# A minibinder at the helical face of Cmr5

The starting design was an 80-residue helical minibinder directed at the CRISPR type III-B/RAMP module-associated protein Cmr5, from Pseudomonadota. Every structure and binding outcome described here was computed, not measured.

Target sequence: MSRPPAHLSRLAVQRAHTKLKQRNTSHAIPTDYAPVEITERTALMGLLGEITATHDDQADYWNHLAECRNVLMFGAGHMREQFKRDGGDPSVYIQILKLCDEAKTAMIAVKRREEKTGKFGVSGDDRAAIIGLVETSSEFWRKQPAWFFRDCVNAARKMHTTINNGRKVA

Starting binder sequence: MYITYFDIKAMSFEELKDYVATVEIDDPDDLNSLPHRLAMVLPEDQYAELFDMLVERFGDDEAKQEVFESLVEDFSELYQ

Computed backbone of the complex, before any changes:
Amino acid sequence: MSRPPAHLSRLAVQRAHTKLKQRNTSHAIPTDYAPVEITERTALMGLLGEITATHDDQADYWNHLAECRNVLMFGAGHMREQFKRDGGDPSVYIQILKLCDEAKTAMIAVKRREEKTGKFGVSGDDRAAIIGLVETSSEFWRKQPAWFFRDCVNAARKMHTTINNGRKVA
Amino acid sequence: MYITYFDIKAMSFEELKDYVATVEIDDPDDLNSLPHRLAMVLPEDQYAELFDMLVERFGDDEAKQEVFESLVEDFSELYQ
Repeated sequence: MSRPPAHLSRLAVQRAHTKLKQRNTSHAIPTDYAPVEITERTALMGLLGEITATHDDQADYWNHLAECRNVLMFGAGHMREQFKRDGGDPSVYIQILKLCDEAKTAMIAVKRREEKTGKFGVSGDDRAAIIGLVETSSEFWRKQPAWFFRDCVNAARKMHTTINNGRKVA
Repeated sequence: MYITYFDIKAMSFEELKDYVATVEIDDPDDLNSLPHRLAMVLPEDQYAELFDMLVERFGDDEAKQEVFESLVEDFSELYQ
């Protein structure tokens, strides 16, 4: 018995999905990037302690940055696939996806420190990765049509809802 | 066989169900990208159904298990 049976994992996923016709309750990042650019930077400053923020505020900022990372991952992933299929050079988008992975690692470290200490402490390396995420997000989305950002936000929300409904067990 | 974002937009949901039920995906990178492309196109209930089918078909495969673990980490463990 080297691993749990997949049947048990599938039952947990199916059980969560079958109990719900709930409306999508995830708090939506706006589908227009202009207000999101502002909230990304506010969340960054609040998480880093550059502006006054309560603990609950910093938890919300952490979550907002996680959403923004996932939306950027959708956008860069789509562009990588499009350039690869069209015979173009996807290397810019591969680098953006790498930055998303680095930011994920940094944000997990921040969350673990919060769990241990009760504070959202951000080290120098973690700080650089999260700043890099926000700067890259701004540079990327300013060059994209508004409908593309909207589609990526909706897709990330859809995936979040699907996976979280699938993970919930009775 | 790989289907693009535009292919998915042109397919009926019944055609997509048949595709997801029968497609052979050997490369984990292709398996990683398919849920993202489906999410870009499909309504939530339809996406959820196809996502569950992908987990059922590929979630037990040792080479592909990491794909689903990463998706759970990104979309469940990072934020609620």

The binder lay across several target helices. Its helix 3 covered target Phe74, Ala155 and Met159, while helix 4 ran alongside target Lys158 and Thr162. Helix 5 set binder Phe75 among largely nonpolar side chains and paired binder Glu73 and Asp74 with target Lys104. Near the amino terminus, binder Tyr2 and Tyr5 reached target Glu81 and His78, respectively.

All swaps below were made in the binder. Each design was built from the running best and compared with it.

## The amino terminus and helices 1 to 4

The first design combined p.Tyr2Phe and p.Tyr47Trp. Tyr2 had hydrogen-bonded to target Glu81, and Tyr47 had rested against target Lys158, Met159 and Thr162. Predicted binding was essentially unchanged, so the starting design remained the running best. Phe2 only grazed target Arg85, and Trp47 kept Met159 and Thr162 but left Lys158. New polar contacts, including a salt bridge from binder Asp7 to target Arg85, may have offset the losses.

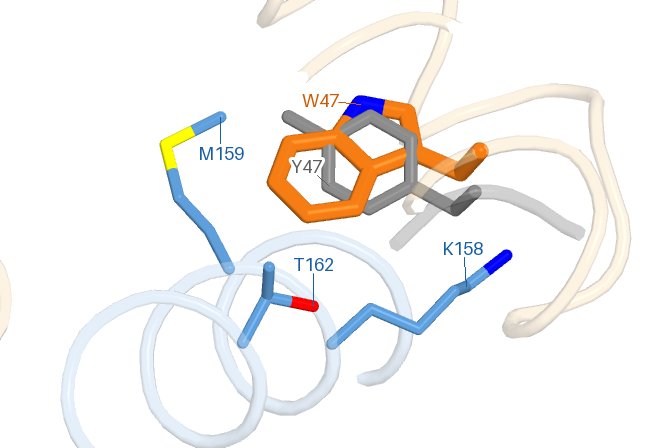
The p.Tyr47Trp swap beside target Lys158, Met159 and Thr162, with the old side chain gray, the new one orange and target residues blue. Dashes in these pictures mark polar contacts in a single prediction; some don't hold up in repeat predictions, and the text doesn't count them.

In helix 3, p.His36Phe replaced a histidine that lay against target Phe74 and Met159. This design was predicted to bind more tightly and became the running best. Phe36 kept those partners and added target Met73. A nonpolar ring probably suited this patch of methionine and aromatic side chains better than the polar imidazole, which is costlier to remove from water.

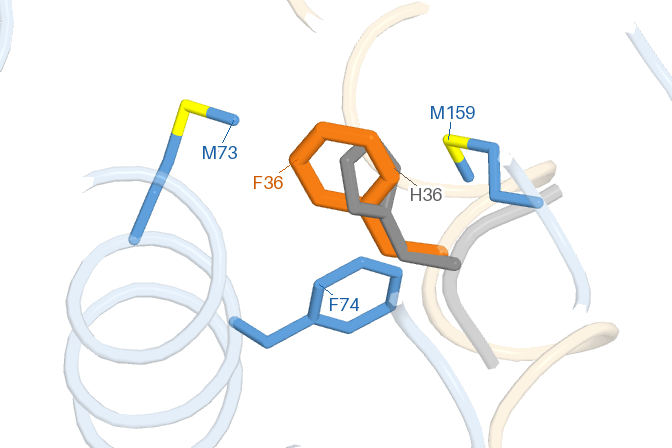
The p.His36Phe swap with target Met73, Phe74 and Met159.

Next came p.Phe6Glu and p.Thr22Glu, in helices 1 and 2, where neither original residue had steady contact with the target. The pair was expected to help, and both swaps were carried forward. Neither glutamate made steady contact either, so the interface did not explain the gain.

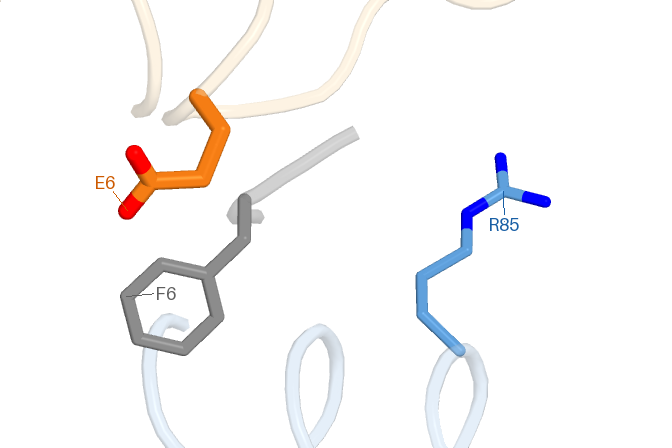
The p.Phe6Glu swap near target Arg85.

## Helix 5 and the flanking contacts

Another design joined p.Tyr2Met to p.Phe75Leu. Tyr2 had touched target Glu81 and Arg85, while Phe75 had nestled among target Asn70, Met73, Phe74, Ala156, Met159, His160 and Ile163. The result was a poorer predicted binder. Met2 had no lasting partner, and Leu75 packed against only Phe74, Met159 and Ile163. Leucine may have underfilled the pocket, although the loss at position 2 could also have mattered.

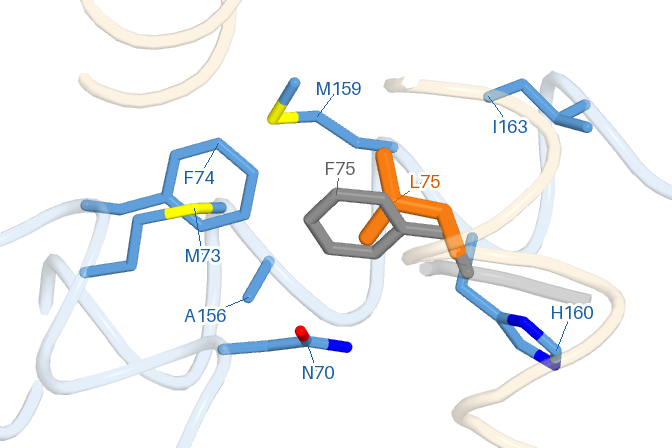
The p.Phe75Leu swap among target Asn70, Met73, Phe74, Met159 and Ile163.

The swaps p.Glu73Lys and p.Gln80Arg altered a glutamate salt-bridged to target Lys104 and a terminal glutamine whose backbone hydrogen-bonded to target Asn63. Predicted binding became much weaker. Lys73 scarcely reached Lys104, whereas Arg80 met target Trp62 and Asn63 and formed a salt bridge with target Glu114. Trading attraction for repulsion near Lys104 plausibly outweighed the new contacts, though neither swap was tested alone.

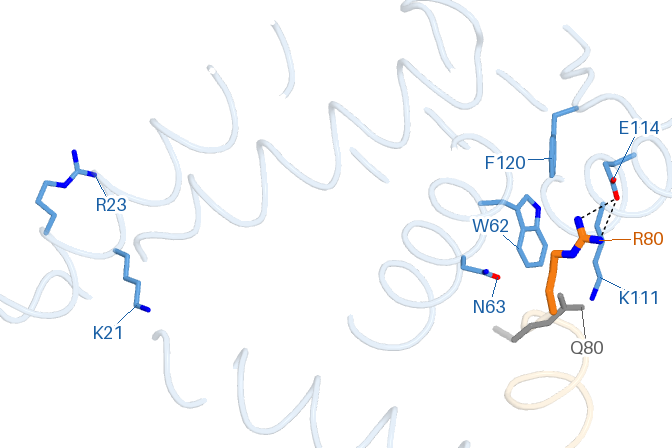
The p.Gln80Arg swap near target Trp62, Asn63 and Glu114.

With p.Ala39Leu and p.Glu73Asp, one side chain grew and another shortened. Ala39 had sat against target Phe74, its backbone bonded to target Lys158, and Glu73 had paired with target Lys104. The combination was expected to hurt badly. No reliable binding arrangement emerged, leaving no contacts to read. Leucine may have crowded a tight spot, or aspartate may have fallen short of the lysine.

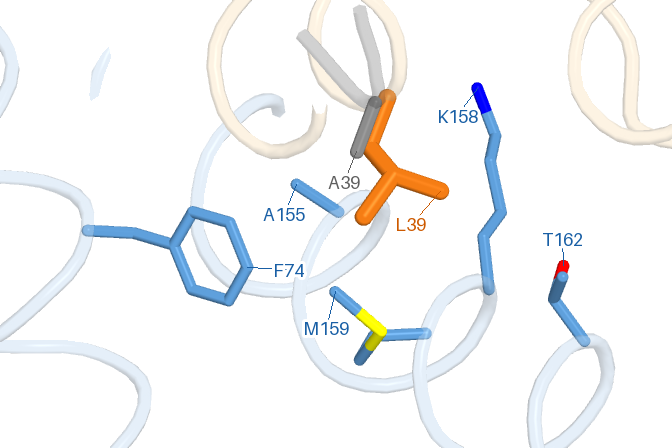
The p.Ala39Leu swap near target Phe74, Ala155 and Lys158.

## Helices 3 and 4 and the surrounding rim

The single swap p.Met40Val removed a side chain that had reached target Phe74, His78, Cys152 and Ala155. This design was predicted to bind far more weakly. Val40 packed only against target Asp151, the binder shifted, and its Phe36 lost target Met73 and Met159. The short, branched valine apparently could not fill the space that flexible methionine had occupied.

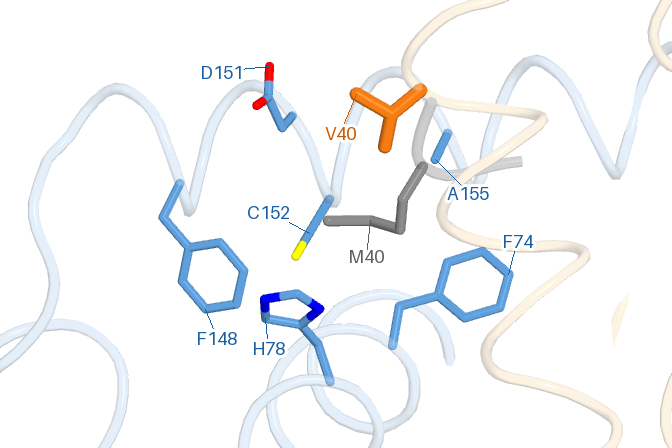
The p.Met40Val swap among target Phe74, His78, Asp151, Cys152 and Ala155.

Hydroxyl groups were removed by p.Tyr47Phe and p.Tyr79Phe. Tyr47 had lain along target Lys158, Met159 and Thr162, and Tyr79 along target Ala66, Glu67 and His160. Together the swaps made a poorer predicted binder. Phe47 kept its partners, but Phe79 lost Ala66, and binder Ala39 and Met40 parted from target Phe74. The hydroxyls may have suited these partly polar surroundings, but their separate contributions were unresolved.

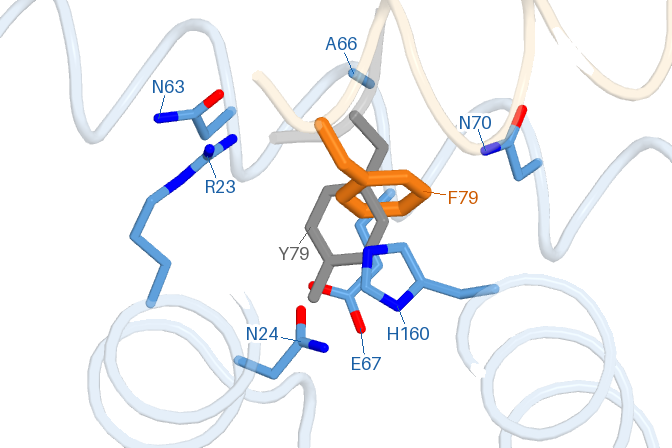
The p.Tyr79Phe swap near target Ala66, Glu67 and His160.

In helix 1, p.Asp7Glu lengthened an acidic residue that had no consistent target partner. The design was a much poorer predicted binder. Glu7 also lacked a partner, so direct contacts offered no explanation. Elsewhere, binder Ala39 and Met40 left target Phe74 and binder Asp30 approached the like-charged target Glu81, suggesting an indirect effect.

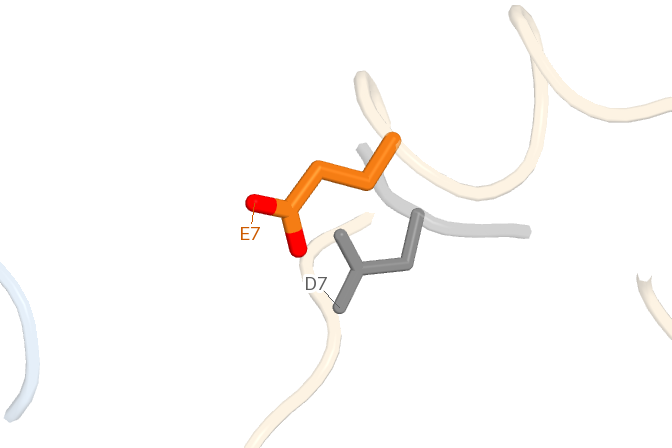
The p.Asp7Glu swap, with no target residue close enough to be drawn.

The following design carried p.Phe36Val and p.Val72Glu. Phe36 had covered target Met73, Phe74 and Met159, while Val72 had merely brushed target Ile163. It was predicted to bind more weakly. The binder moved, with Val36 retaining only Phe74 and Glu72 leaning on Ile163. Lost coverage of the methionines was a likely cause, though placing a charge beside isoleucine may have contributed.

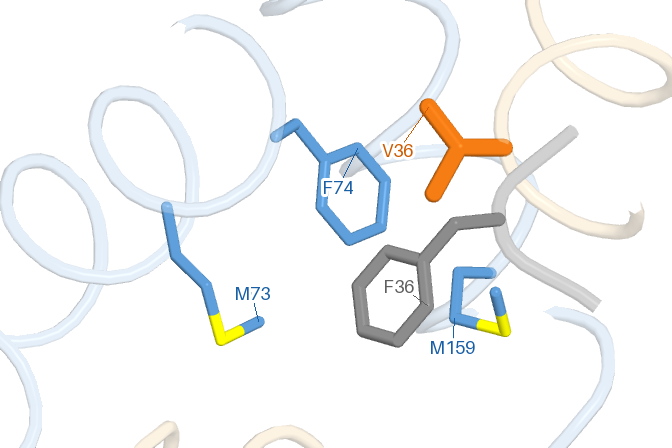
The p.Phe36Val swap with target Met73, Phe74 and Met159.

On helix 4, p.Ala48Val enlarged a residue that had only skimmed target Thr162. This swap was expected to hurt considerably. Val48 did pack against Thr162, and binder Arg37 gained a salt bridge to target Glu81, so the contacts did not account for the outcome. One possibility was that valine, less suited to helices than alanine, strained the binder.

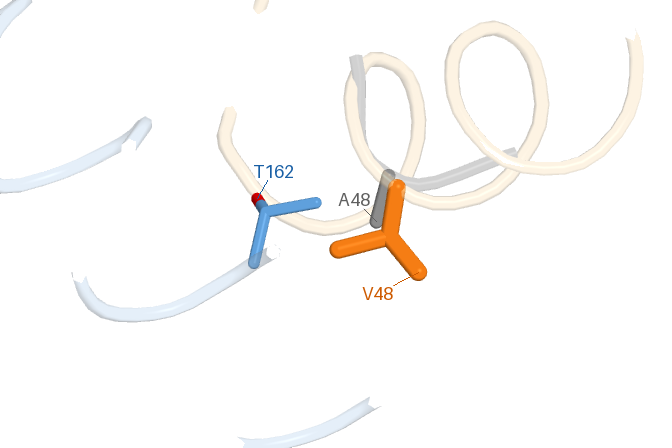
The p.Ala48Val swap beside target Thr162.

With p.Met40Ala, the methionine contacting target Phe74, His78, Cys152 and Ala155 was trimmed to a methyl group. Much weaker binding was predicted. As with valine, only target Asp151 was touched, the binder slid, and its Phe36 lost target Met73 and Met159. Since unbranched alanine behaved similarly, insufficient reach was a better explanation than branching.

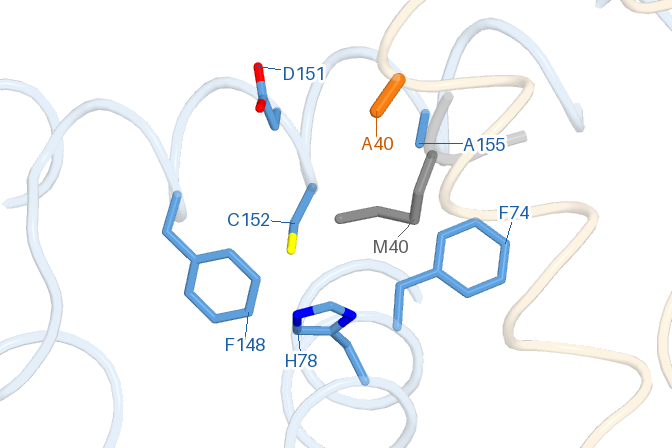
The p.Met40Ala swap among target Phe74, His78, Asp151, Cys152 and Ala155.

## The carboxy-terminal end and the central face

One design paired p.Phe36Met with p.Asp74Tyr. Phe36 had spanned target Met73, Phe74 and Met159, and Asp74 had formed salt bridges with target Arg69 and Lys104. It was a far poorer predicted binder, and the model could not place it with confidence. Tyrosine could not supply the negative charge for those bridges, and methionine lacked the flat ring; either might have been responsible.

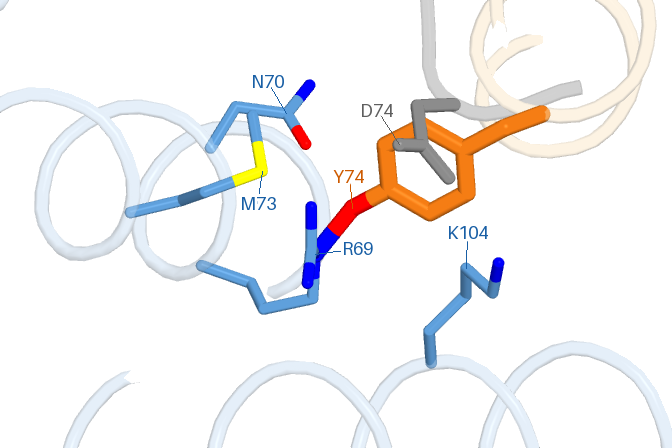
The p.Asp74Tyr swap near target Arg69, Asn70, Met73 and Lys104.

The swaps p.Thr4Lys and p.Val72Ile changed a threonine without steady target contact and the valine lightly touching target Ile163. This design was predicted to bind much more weakly. Lys4 found no stable partner, while Ile72 settled against Ile163, and binder Ala39 and Met40 lost target Phe74. The local contacts left the decline unexplained, although the loosened central packing may have played a part.

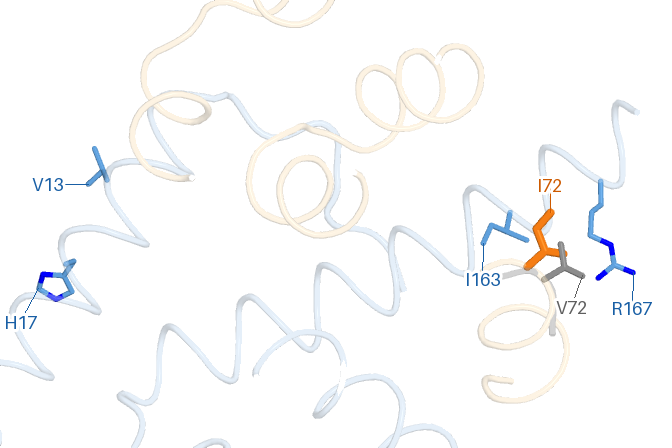
The p.Val72Ile swap near target Ile163 and Arg167.

Larger aromatic groups arrived with p.Ala39Tyr and p.Tyr79Trp. Ala39 had adjoined target Phe74 and Lys158, and Tyr79 had rested on target Ala66, Glu67 and His160. The pair was expected to hurt severely, and no trustworthy complex was obtained. Crowding at position 39 would fit the earlier leucine design too, but each included a second swap.

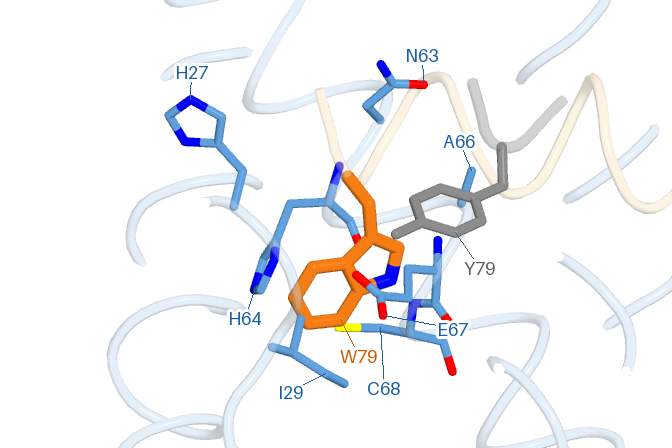
The p.Tyr79Trp swap near target Asn63, Ala66 and Glu67, with the variant overlaid on the earlier design's pose.

In another design, p.Tyr5Phe accompanied p.Gln80Leu. Tyr5 had touched target His78 and Glu81, and Gln80 had offered a backbone hydrogen bond to target Asn63. This was a better predicted binder, and it became the running best with both swaps. Phe5 kept only His78. Leu80 preserved the backbone bond and tucked against target Ala59, Trp62, Lys111 and Phe120. Covering this largely nonpolar patch probably helped, although the effect could not be separated from that of Phe5.

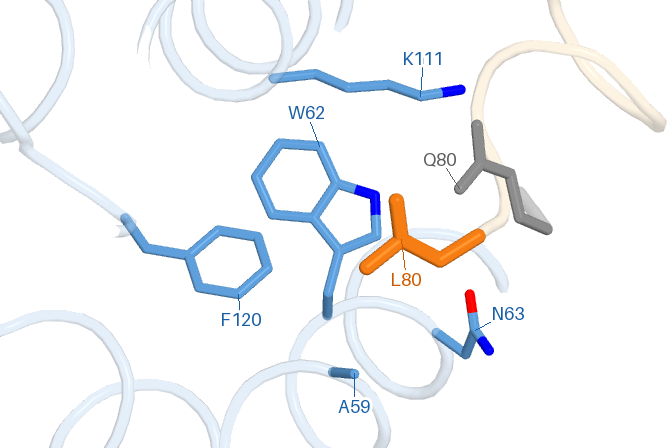
The p.Gln80Leu swap among target Ala59, Trp62, Asn63, Lys111 and Phe120, with the previous binder overlaid on the new pose.

Then came p.Glu44Tyr and p.Phe75Lys. Glu44 had lain against target Lys158 and Thr161, and Phe75 had filled the pocket including target Met73, Phe74, Met159 and Ile163. Predicted binding weakened sharply. The binder shifted, Tyr44 exchanged Lys158 for target Thr162, and Lys75 lost much of the packing while approaching positively charged target Arg69. As with leucine, the pocket seemed poorly filled, now with an unfavorable charge as well, though Tyr44 may have shared the blame.

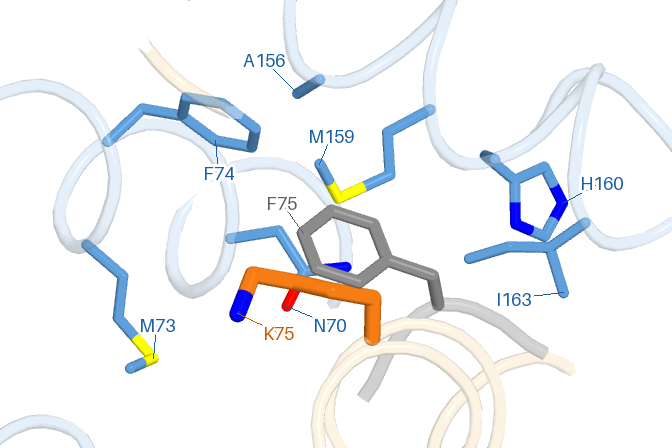
The p.Phe75Lys swap among target Asn70, Met73, Phe74, Met159 and Ile163.

Polar side chains were introduced by p.Phe36Glu and p.Leu80Gln. Phe36 had contacted target Met73, Phe74 and Met159, and Leu80 had packed against target Ala59, Trp62, Lys111 and Phe120. The design was predicted to bind far more weakly, with no dependable placement on the target. Earlier designs had docked with Gln80, making a charge on the nonpolar patch at position 36 the likelier main cause.

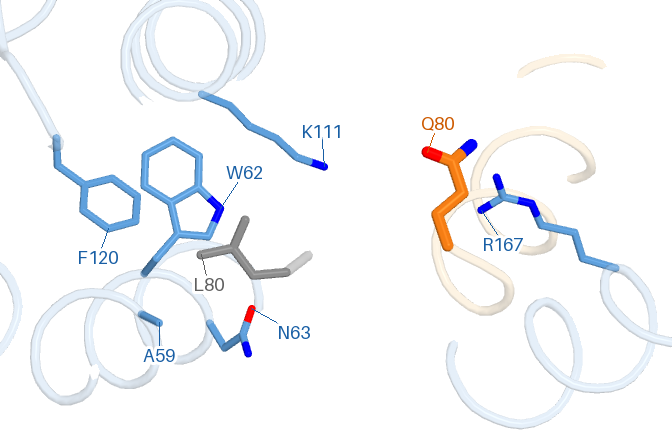
The p.Leu80Gln swap near target Ala59, Trp62, Lys111 and Phe120, with the variant overlaid on the earlier design's pose.

## The whole interface

The overall best design carried p.Tyr5Phe, p.Phe6Glu, p.Thr22Glu, p.His36Phe and p.Gln80Leu. It was predicted to bind much more tightly than the starting design, with a confidently modelled interface.

Final binder sequence: MYITFEDIKAMSFEELKDYVAEVEIDDPDDLNSLPFRLAMVLPEDQYAELFDMLVERFGDDEAKQEVFESLVEDFSELYL

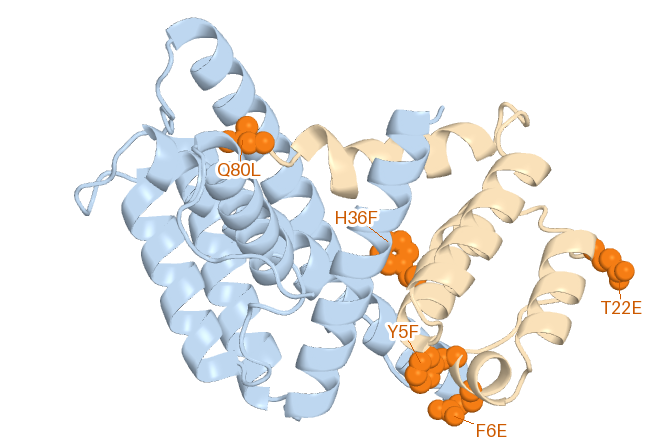
The whole final complex, with the target pale blue, the binder pale orange and side chains differing from the start shown as orange spheres.

The predictions favored a nonpolar center around target Met73, Phe74 and Met159, covered by phenylalanine at binder position 36 and a long methionine at 40. Those choices had the clearest support, from single swaps. Paired swaps also favored phenylalanine at binder position 75, a small alanine at 39, tyrosine at 79 and leucine at 80, beside target Trp62 and Phe120. Near target Arg69 and Lys104, they favored keeping the binder's acidic Glu73 and Asp74.

The changes to avoid, by these predictions, were shortening binder Met40, putting charges into the nonpolar center, enlarging binder Ala39 or Ala48, and disturbing the salt bridges. Extra peripheral contacts were no guarantee of tighter predicted binding, and even binder Asp7, away from the target, was best left unchanged.